# A nanobody against a Nocardia alpha/beta fold hydrolase

The target, an alpha/beta fold hydrolase from Nocardia: MRKIAVAGGSLPIHLHEGGSEVPMLVFLHYWGGSHRTFDPLADHLEYPGRMVTYDHRGWGESRTLPGPYDINQLAADAQCLLTELAPERFVLIGHSMGGKVAQLLAARRLPGLEGVVLIAPAPARPAVTAEGQRQLVHAYDDAAAVAGSLDQVLLHRPLPDALRERVIQDSLAGSVAAHEAWALDSIARDLTAIVPRIEVPVLVLAGEHDRVDPPQVLTEHLRPYIPTATLRIIPDTGHLSPLENPQALAAHIGRFVEAMSPLPR

The starting nanobody, numbered sequentially along its chain: EVQLVESGGGLVQPGGSLRLSCVGSGRISRMDDMGWYRQAPGQEPEFLARISRSGKIGYADSVKGRFTISRDLAKSTVYLQMDYLKPEDTAVYYCNAERRSLSEEAWGQGTQVTVSS

The two are predicted to dock like this:
Amino acid sequence: MRKIAVAGGSLPIHLHEGGSEVPMLVFLHYWGGSHRTFDPLADHLEYPGRMVTYDHRGWGESRTLPGPYDINQLAADAQCLLTELAPERFVLIGHSMGGKVAQLLAARRLPGLEGVVLIAPAPARPAVTAEGQRQLVHAYDDAAAVAGSLDQVLLHRPLPDALRERVIQDSLAGSVAAHEAWALDSIARDLTAIVPRIEVPVLVLAGEHDRVDPPQVLTEHLRPYIPTATLRIIPDTGHLSPLENPQALAAHIGRFVEAMSPLPR
Amino acid sequence: EVQLVESGGGLVQPGGSLRLSCVGSGRISRMDDMGWYRQAPGQEPEFLARISRSGKIGYADSVKGRFTISRDLAKSTVYLQMDYLKPEDTAVYYCNAERRSLSEEAWGQGTQVTVSS
């Protein structure tokens, strides 16, 4: 396991080695997830290139890193990772909260960025209400709260018991400060002034039955601000699409990345 | 659980060729990827090549065009054909298999390749 120097300590990362003829994929998990959230998707991708996953500051293996825990710090951590690994070509893949971090990071236009995949992303123009934020801060108070959030809000399709238990463990593995930084602050941040700077292709993958960031919200609060964005709806799928429908996500992501390949050599 | 055994290493002159084999046993059919790494004394392990369950292949830049990964699914065997060998290719070569979703991984014991003039 490799560690990347970041503000206040070291960030553990998981590097899946691969060929250099295709871009490196960098995965950014959702609020309540971990690097493990992407395992089913990675298995279906069968990606021949490098893939990087890690736990955000304040979560899982990175739980002990100090604050702040807002999306600016999460983007700075990812930028430290990218600077150290220095990939010639890379694609950001962000899920929900990680999608908002990916938007912020992509707007910086770092060398080597070739595309962005936003899976059920929190939108650039926030749609959350103050009441919604107050309810969200308690979504992961304990295992029963997480289970309720899964059943009533996050999932459209049931998960196998082992994956469900993993999700509950991951959601409880975040520090209180990391939970609150998203729920009380970063989810409500408006990125509409900066996301038009994104010049690379953007693929938005919306769950048909997503109750958190539904296709209508993404059409109205995200797509107008990112000129290169293409939106695709994933049928019969909720908010946790990497776990609910990894095969469909892998098909869309695979085609998106293949379209970036150089002309025949 | 999953066991990997490399063979085909040895001594070869610069410009020569070798073919390494890696035979898998146990729960090998559940692995997503198989690949090759090498390690010279005092150095970090170096990724060389990987082949996925569906046959997608990735090569490190250092060996692209000289090394070819292939497999025989019926024999649970992955091969590394190494051509135009150089002294800097001298290392212990390891076969690897992994499954990300189960955090399951296996390594062979390694086979020595020595390229000397």

All structures and effects of edits described here are inferred from computational predictions rather than measured.

## CDR2 and the target's Glu46 loop

The first variant changes the binder's Arg53 to Gln in CDR2, where the arginine hydrogen-bonds through its backbone to the target's Glu46. The result is probably a much worse binder, with no reliable placement on the target. Glutamine could make the same backbone bond, so the missing positive charge near Glu46 may be responsible.

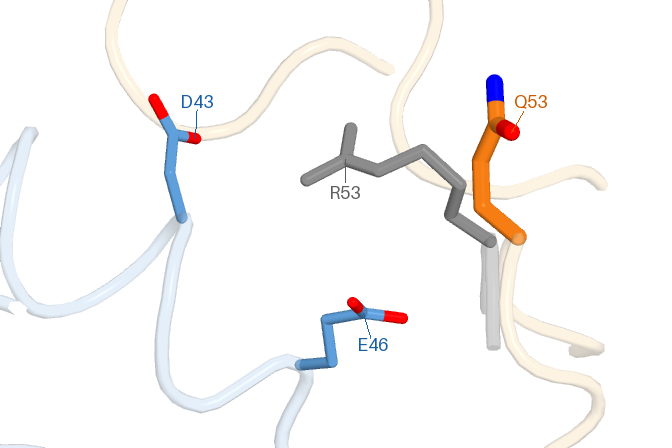
Arg53 to Gln beside the target's Asp43 and Glu46, with the old side chain gray, the new one orange and target residues blue. In every panel, a dashed line is a polar contact in that particular model; only those that persist from model to model count as bonds in the text.

Further along CDR2, Ile57 to Tyr replaces a residue that only grazes the target's Pro48. This edit is predicted to be highly detrimental to binding. The complex becomes uncertain, and so slight an original contact does not explain why.

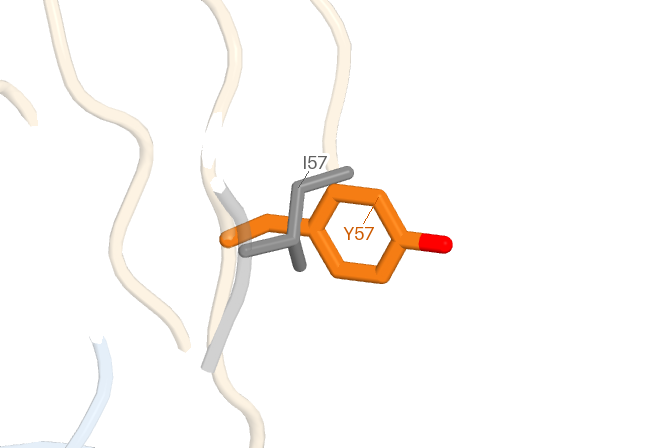
Ile57 to Tyr, with no target residue close enough to be drawn.

The next variant combines Arg53 to Ile, Ser54 to Ala, Gly58 to Asp and Tyr59 to Arg. Arg53 and Ser54 hydrogen-bond to the target's Glu46, while Gly58 brushes its Gly19 and Pro48, and Tyr59 its Gly19 and Ser20. In the model, this is seemingly a far weaker binder, with no settled orientation. Losing both a positive charge and a hydroxyl near Glu46 could contribute, but the edits cannot be separated.

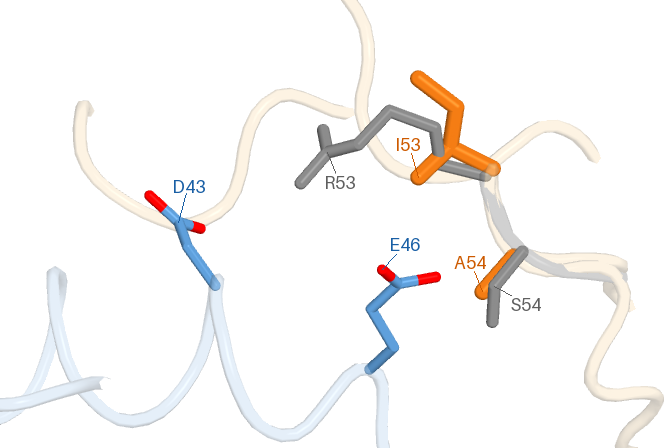
Arg53 to Ile and Ser54 to Ala, laid onto the parent's pose beside the target's Asp43 and Glu46.

Ile57 to Val and Gly58 to Gln alter neighbours that both skim the target's Pro48, with the glycine also near Gly19. Together they severely compromise predicted affinity, and no dependable complex emerges. Valine is a modest change, whereas glutamine may need room that glycine does not, though neither is tested alone.

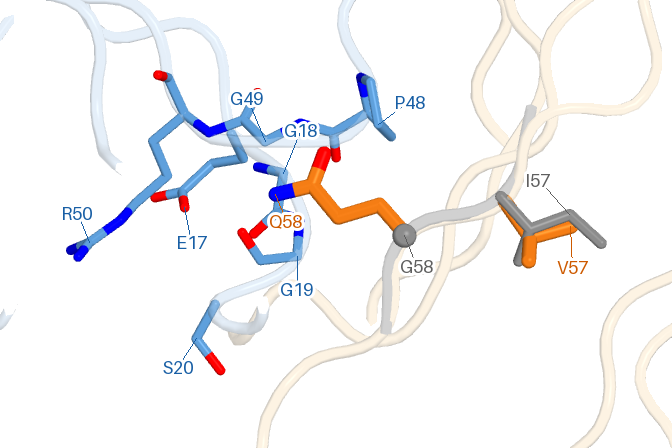
Ile57 to Val and Gly58 to Gln, laid onto the parent's pose near the target's Glu17 to Ser20 stretch, Pro48 and Gly49.

## The CDR loops around the target's Asp43

Asp32 to Thr, Ser54 to Asp, Gly58 to Phe and Ser101 to Gly span all three CDRs. Asp32 sits near the like-charged target Asp43, Ser54 bonds to Glu46, and Gly58 lightly meets Gly19 and Pro48. Ser101 rests on the target's Asp39 and hydrogen-bonds to Asp43 and, through backbone, Arg166. The modelled interaction is greatly weakened, leaving the binder's position unresolved. Any relief at position 32 may be outweighed by a new carboxylate beside Glu46, bulk at 58 or the lost hydroxyl at 101.

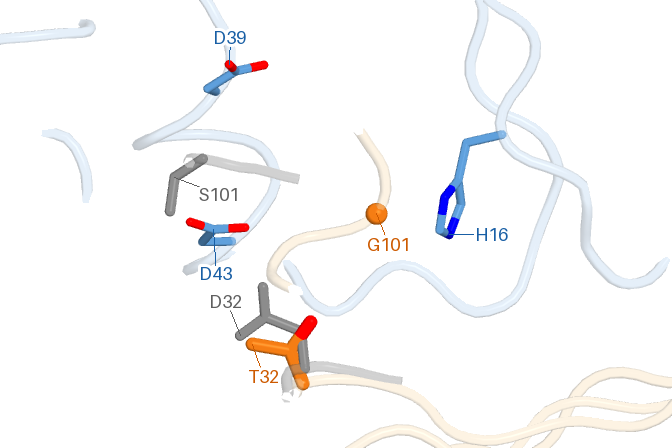
Ser101 to Gly and Asp32 to Thr, laid onto the parent's pose near the target's His16, Asp39 and Asp43.

Another variant pairs Tyr59 to Gln with Arg100 to Phe. The tyrosine just reaches the target's Gly19 and Ser20, and the CDR3 arginine lies against His16. This is probably a better binder, and it becomes the parent sequence.

Gln59 remains peripheral, but Phe100 nestles among the target's His16, Asp39, Ala42 and Met51 and makes a backbone hydrogen bond to Asp43. The binder's Arg50 also gains contact with Pro48 as Lys56 loses it. An aromatic ring suits this partly nonpolar patch between helix and strand, making it the likelier contributor, although the edits arrive together.

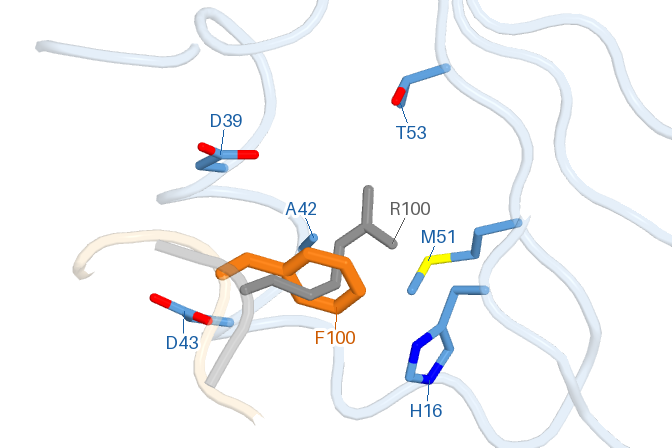
Arg100 to Phe among the target's His16, Asp39, Ala42, Asp43 and Met51.

## CDR2 against Glu46 and Pro48

Ser52 to Thr modifies a CDR2 residue that touches and hydrogen-bonds to the target's Glu46. The edit is predicted to benefit binding and is carried forward. Threonine keeps both interactions, while the binder's Arg53 gains a salt bridge to Glu46 and Lys56 shifts from Glu46 to Pro48. The added methyl may steady the loop without sacrificing the hydroxyl.

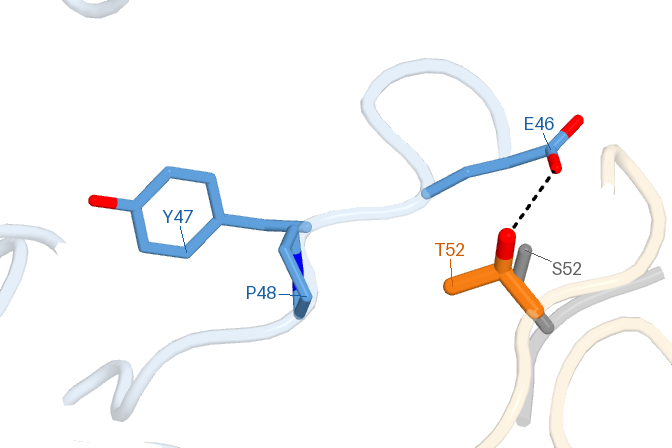
Ser52 to Thr beside the target's Glu46, Tyr47 and Pro48.

Arg53 to Val removes a side chain that now leans on the target's Glu46 and pairs with its charge. The modelled variant appears to bind far more weakly and cannot be placed with confidence. As with glutamine, the likely problem is losing a long, positive side chain beside an acidic surface.

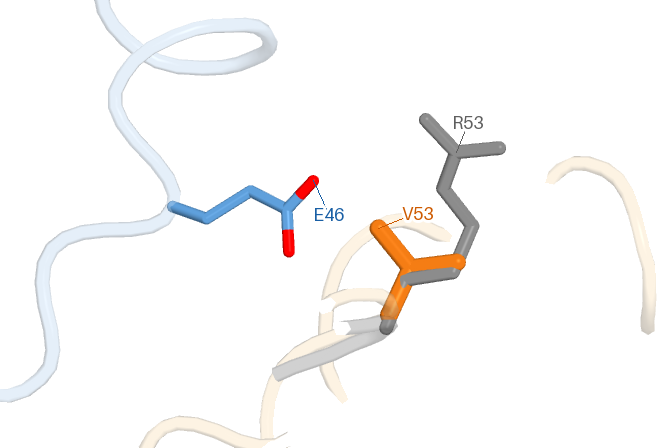
Arg53 to Val, laid onto the parent's pose next to the target's Glu46.

## CDR1 and CDR2 along the helix end and adjoining loop

In CDR1, Asp32 to Asn changes the carboxylate that sits close to the target's Asp43. It boosts predicted affinity and joins the parent sequence. Asn32 rests against Asp43 and hydrogen-bonds to its backbone, so a similarly sized amide apparently turns repulsion into a useful contact. The binder's Arg53 loses its salt bridge to Glu46, suggesting that this particular pairing is not the whole reason arginine matters there.

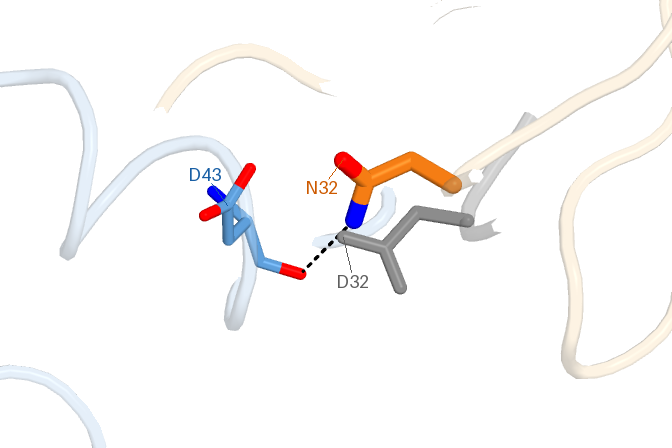
Asp32 to Asn beside the target's Asp43.

Lys56 to Arg keeps the charge of a CDR2 residue lying on the target's Pro48. The predicted interaction is essentially preserved, and the parent keeps lysine. Arginine retains Pro48 and adds a hydrogen bond to the backbone of Leu45 and a salt bridge to Glu258. These may be too exposed to water to add much.

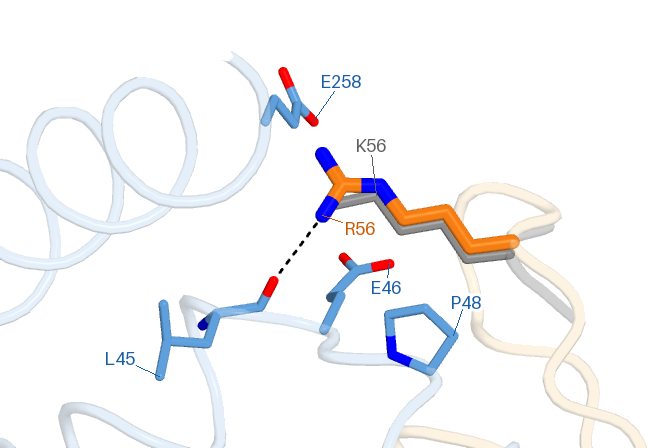
Lys56 to Arg near the target's Leu45, Glu46, Pro48 and Glu258.

Next come Asn32 to Ser, Thr52 to Val, Gly58 to Leu and Glu98 to Met. Asn32 and Thr52 hydrogen-bond to the target's Asp43 and Glu46 respectively, while Gly58 grazes Gly19 and Pro48, and Glu98 grazes His16. This is probably a much worse binder, and its docking is uncertain. Valine lacks threonine's hydroxyl and leucine may crowd the glycine's site, but no single edit can be blamed.

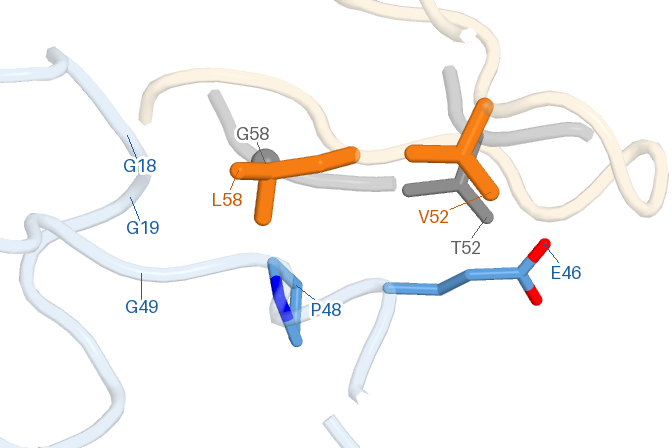
Gly58 to Leu and Thr52 to Val near the target's Gly18, Gly19, Glu46, Pro48 and Gly49.

Asp33 to Arg reverses the charge of a CDR1 residue with no persistent target contact. It is predicted to be neutral for binding and is not adopted here.

Arg33 hydrogen-bonds to the backbones of the target's Glu17, Tyr47 and Gly49. The binder's Thr52 also gains contact with Pro48, Lys56 pairs with Glu258, and Gln59 bonds backbone to backbone with Ser20. Thr52 loses its hydrogen bond to Glu46, however, which may offset these gains.

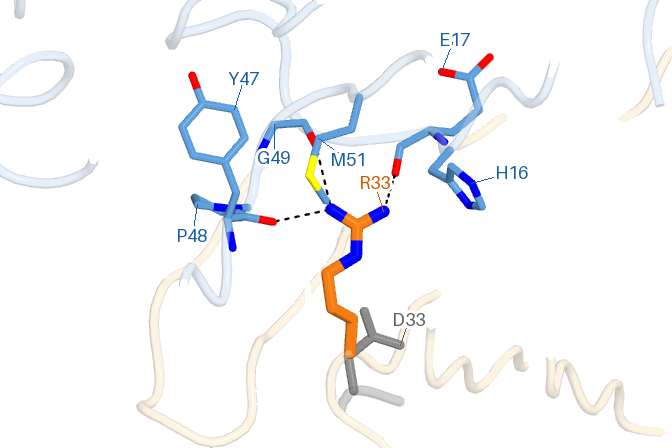
Asp33 to Arg near the target's His16, Glu17, Tyr47, Pro48 and Gly49.

Asp33 to Arg and Lys56 to Arg are then combined, replacing the unengaged aspartate and the lysine on the target's Pro48. The modelled variant is seemingly no different as a binder, so the parent stands. Arg33 makes the same backbone bonds, Arg56 bonds to the backbones of Leu45 and Glu46, and both Arg56 and Thr52 touch Pro48. The new hydrogen bonds may merely replace ones made with water.

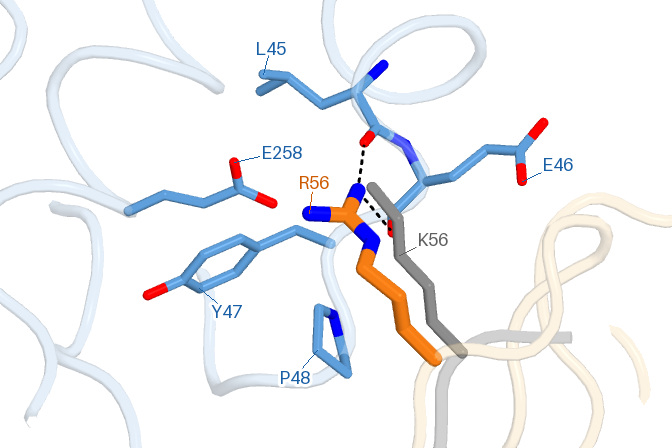
Lys56 to Arg near the target's Leu45, Glu46, Tyr47, Pro48 and Glu258.

A further variant joins Asp33 to Arg and Lys56 to Arg with Ile57 to Thr and Arg99 to His. In the parent, Asp33 has no regular partner, Lys56 rests on the target's Pro48, Ile57 skims it, and Arg99 in CDR3 forms a salt bridge with Asp43. The combination raises predicted affinity, and all four edits enter the parent sequence.

Arg33 again bonds to the target's backbone, and Arg56 contacts Pro48 and pairs with Glu258. Thr57 and His99 only brush Pro48 and Asp43 respectively, and Asn32 loses its hydrogen bond to Asp43. Meanwhile Thr52 settles against Tyr47 and Pro48, and Ser54 against Glu46. Since the two arginines alone are neutral, the gain presumably needs Thr57, His99 or both, perhaps through a closer seating of CDR2.

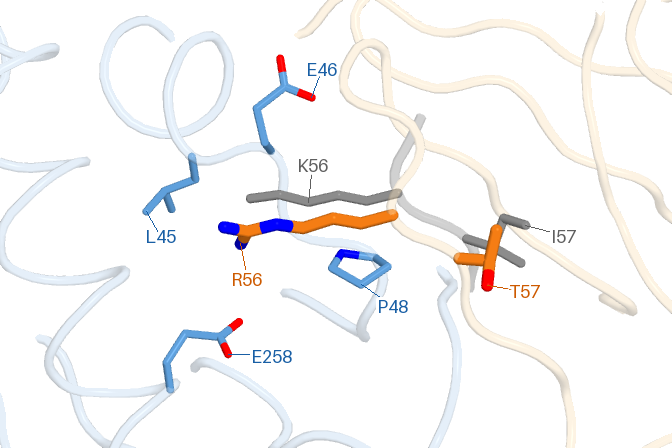
Lys56 to Arg and Ile57 to Thr near the target's Leu45, Glu46, Pro48 and Glu258.

Thr52 to Ser trims a residue that now hydrogen-bonds to the target's Glu46 and fits against Glu46, Tyr47 and Pro48. The predicted interaction is sharply weakened. Serine keeps only a nonbonded contact with Glu46, and the binder also loses Arg53's backbone bond and Ser54's close fit to that residue. This supports the idea that threonine's methyl both fills space and holds the loop in position.

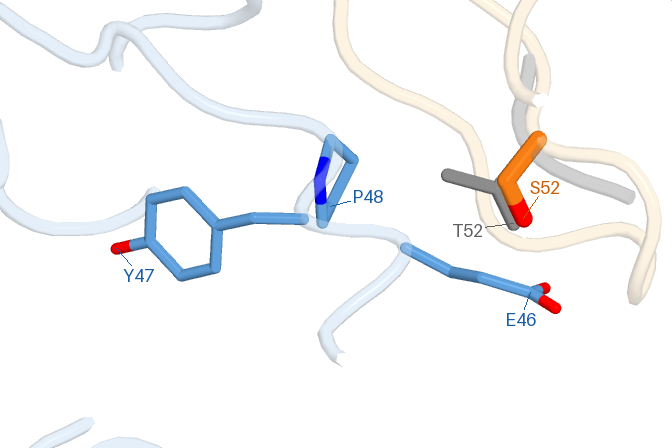
Thr52 to Ser beside the target's Glu46, Tyr47 and Pro48.

## CDR3 on the target's helix

Phe100 to Ala comes with Leu102 to Arg. The phenylalanine contacts the target's His16, Asp39, Ala42, Asp43 and Met51, with a backbone bond to Asp43, whereas the leucine has no lasting contact. The result is probably a far worse binder.

Ala100 scarcely reaches His16, Asp39 and Asp43, and Arg102 finds no partner. The binder's Asn32, Arg56 and Ser101 pick up interactions, but Thr52 leaves Tyr47 and Arg53 loses its bond to Glu46. Vacating the ring's site is the likeliest cause, though an effect of Arg102 cannot be excluded.

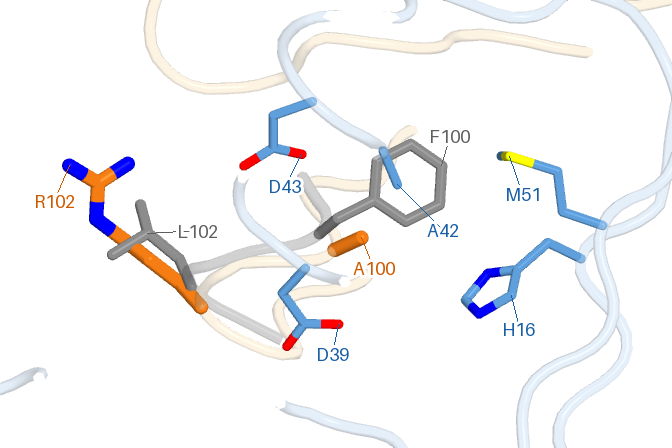
Phe100 to Ala and Leu102 to Arg near the target's His16, Asp39, Ala42, Asp43 and Met51.

Arg33 to Tyr, Thr57 to Ile, Ser101 to Tyr and Ser103 to Asp are made together. Arg33 bonds to the target's Glu17, Tyr47 and Gly49 backbones, Thr57 grazes Pro48, Ser101 hydrogen-bonds to Asp43, and Ser103 skims Arg36 and Asp39. These edits are predicted to be highly detrimental, and the model finds no convincing arrangement. The tyrosines may fit these polar sites poorly, and Asp103 may repel Asp39, but their effects are not separable.

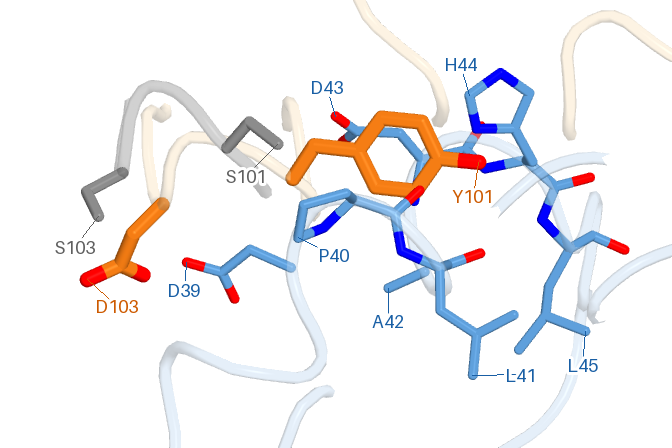
Ser101 to Tyr and Ser103 to Asp, laid onto the parent's pose along the target's Asp39 to Leu45 stretch.

## What this target wants from a binder

The best design carries Asp32 to Asn, Asp33 to Arg, Ser52 to Thr, Lys56 to Arg, Ile57 to Thr, Tyr59 to Gln, Arg99 to His and Arg100 to Phe. It is predicted to bind far better than the start, with a confidently modelled interface.

Its sequence: EVQLVESGGGLVQPGGSLRLSCVGSGRISRMNRMGWYRQAPGQEPEFLARITRSGRTGQADSVKGRFTISRDLAKSTVYLQMDYLKPEDTAVYYCNAEHFSLSEEAWGQGTQVTVSS

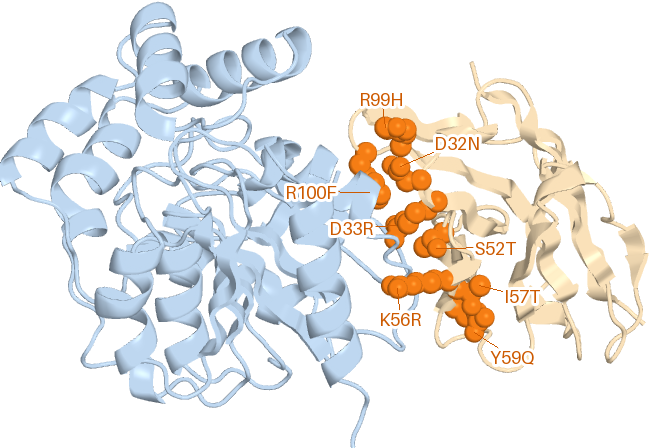
The final complex, with the target pale blue, the binder pale orange and side chains that differ from the start as orange spheres.

The predictions favor a binder that engages the target's Glu46 to Pro48 loop through CDR2, with threonine at 52 and arginine at 53, alongside Ser54's hydroxyl. Near the target's Asp43, they favor a neutral amide at binder position 32 and retain Ser101 as a hydrogen-bonding partner. An aromatic ring at 100 appears to suit the patch formed by His16, Ala42 and Met51.

Arginines at 33 and 56 add polar contacts but no predicted gain by themselves. Binder framework residues complete the interface, with Phe47 on the target's Glu17 and Gly18, Asp61 bonded to Ser20, and Lys64 paired with Glu21.

The predictions argue against an acidic residue at 32, an uncharged one at 53, serine at 52 and tyrosine at 57. Shrinking Phe100 and replacing Gly58 also look risky, although both are tested only alongside other edits.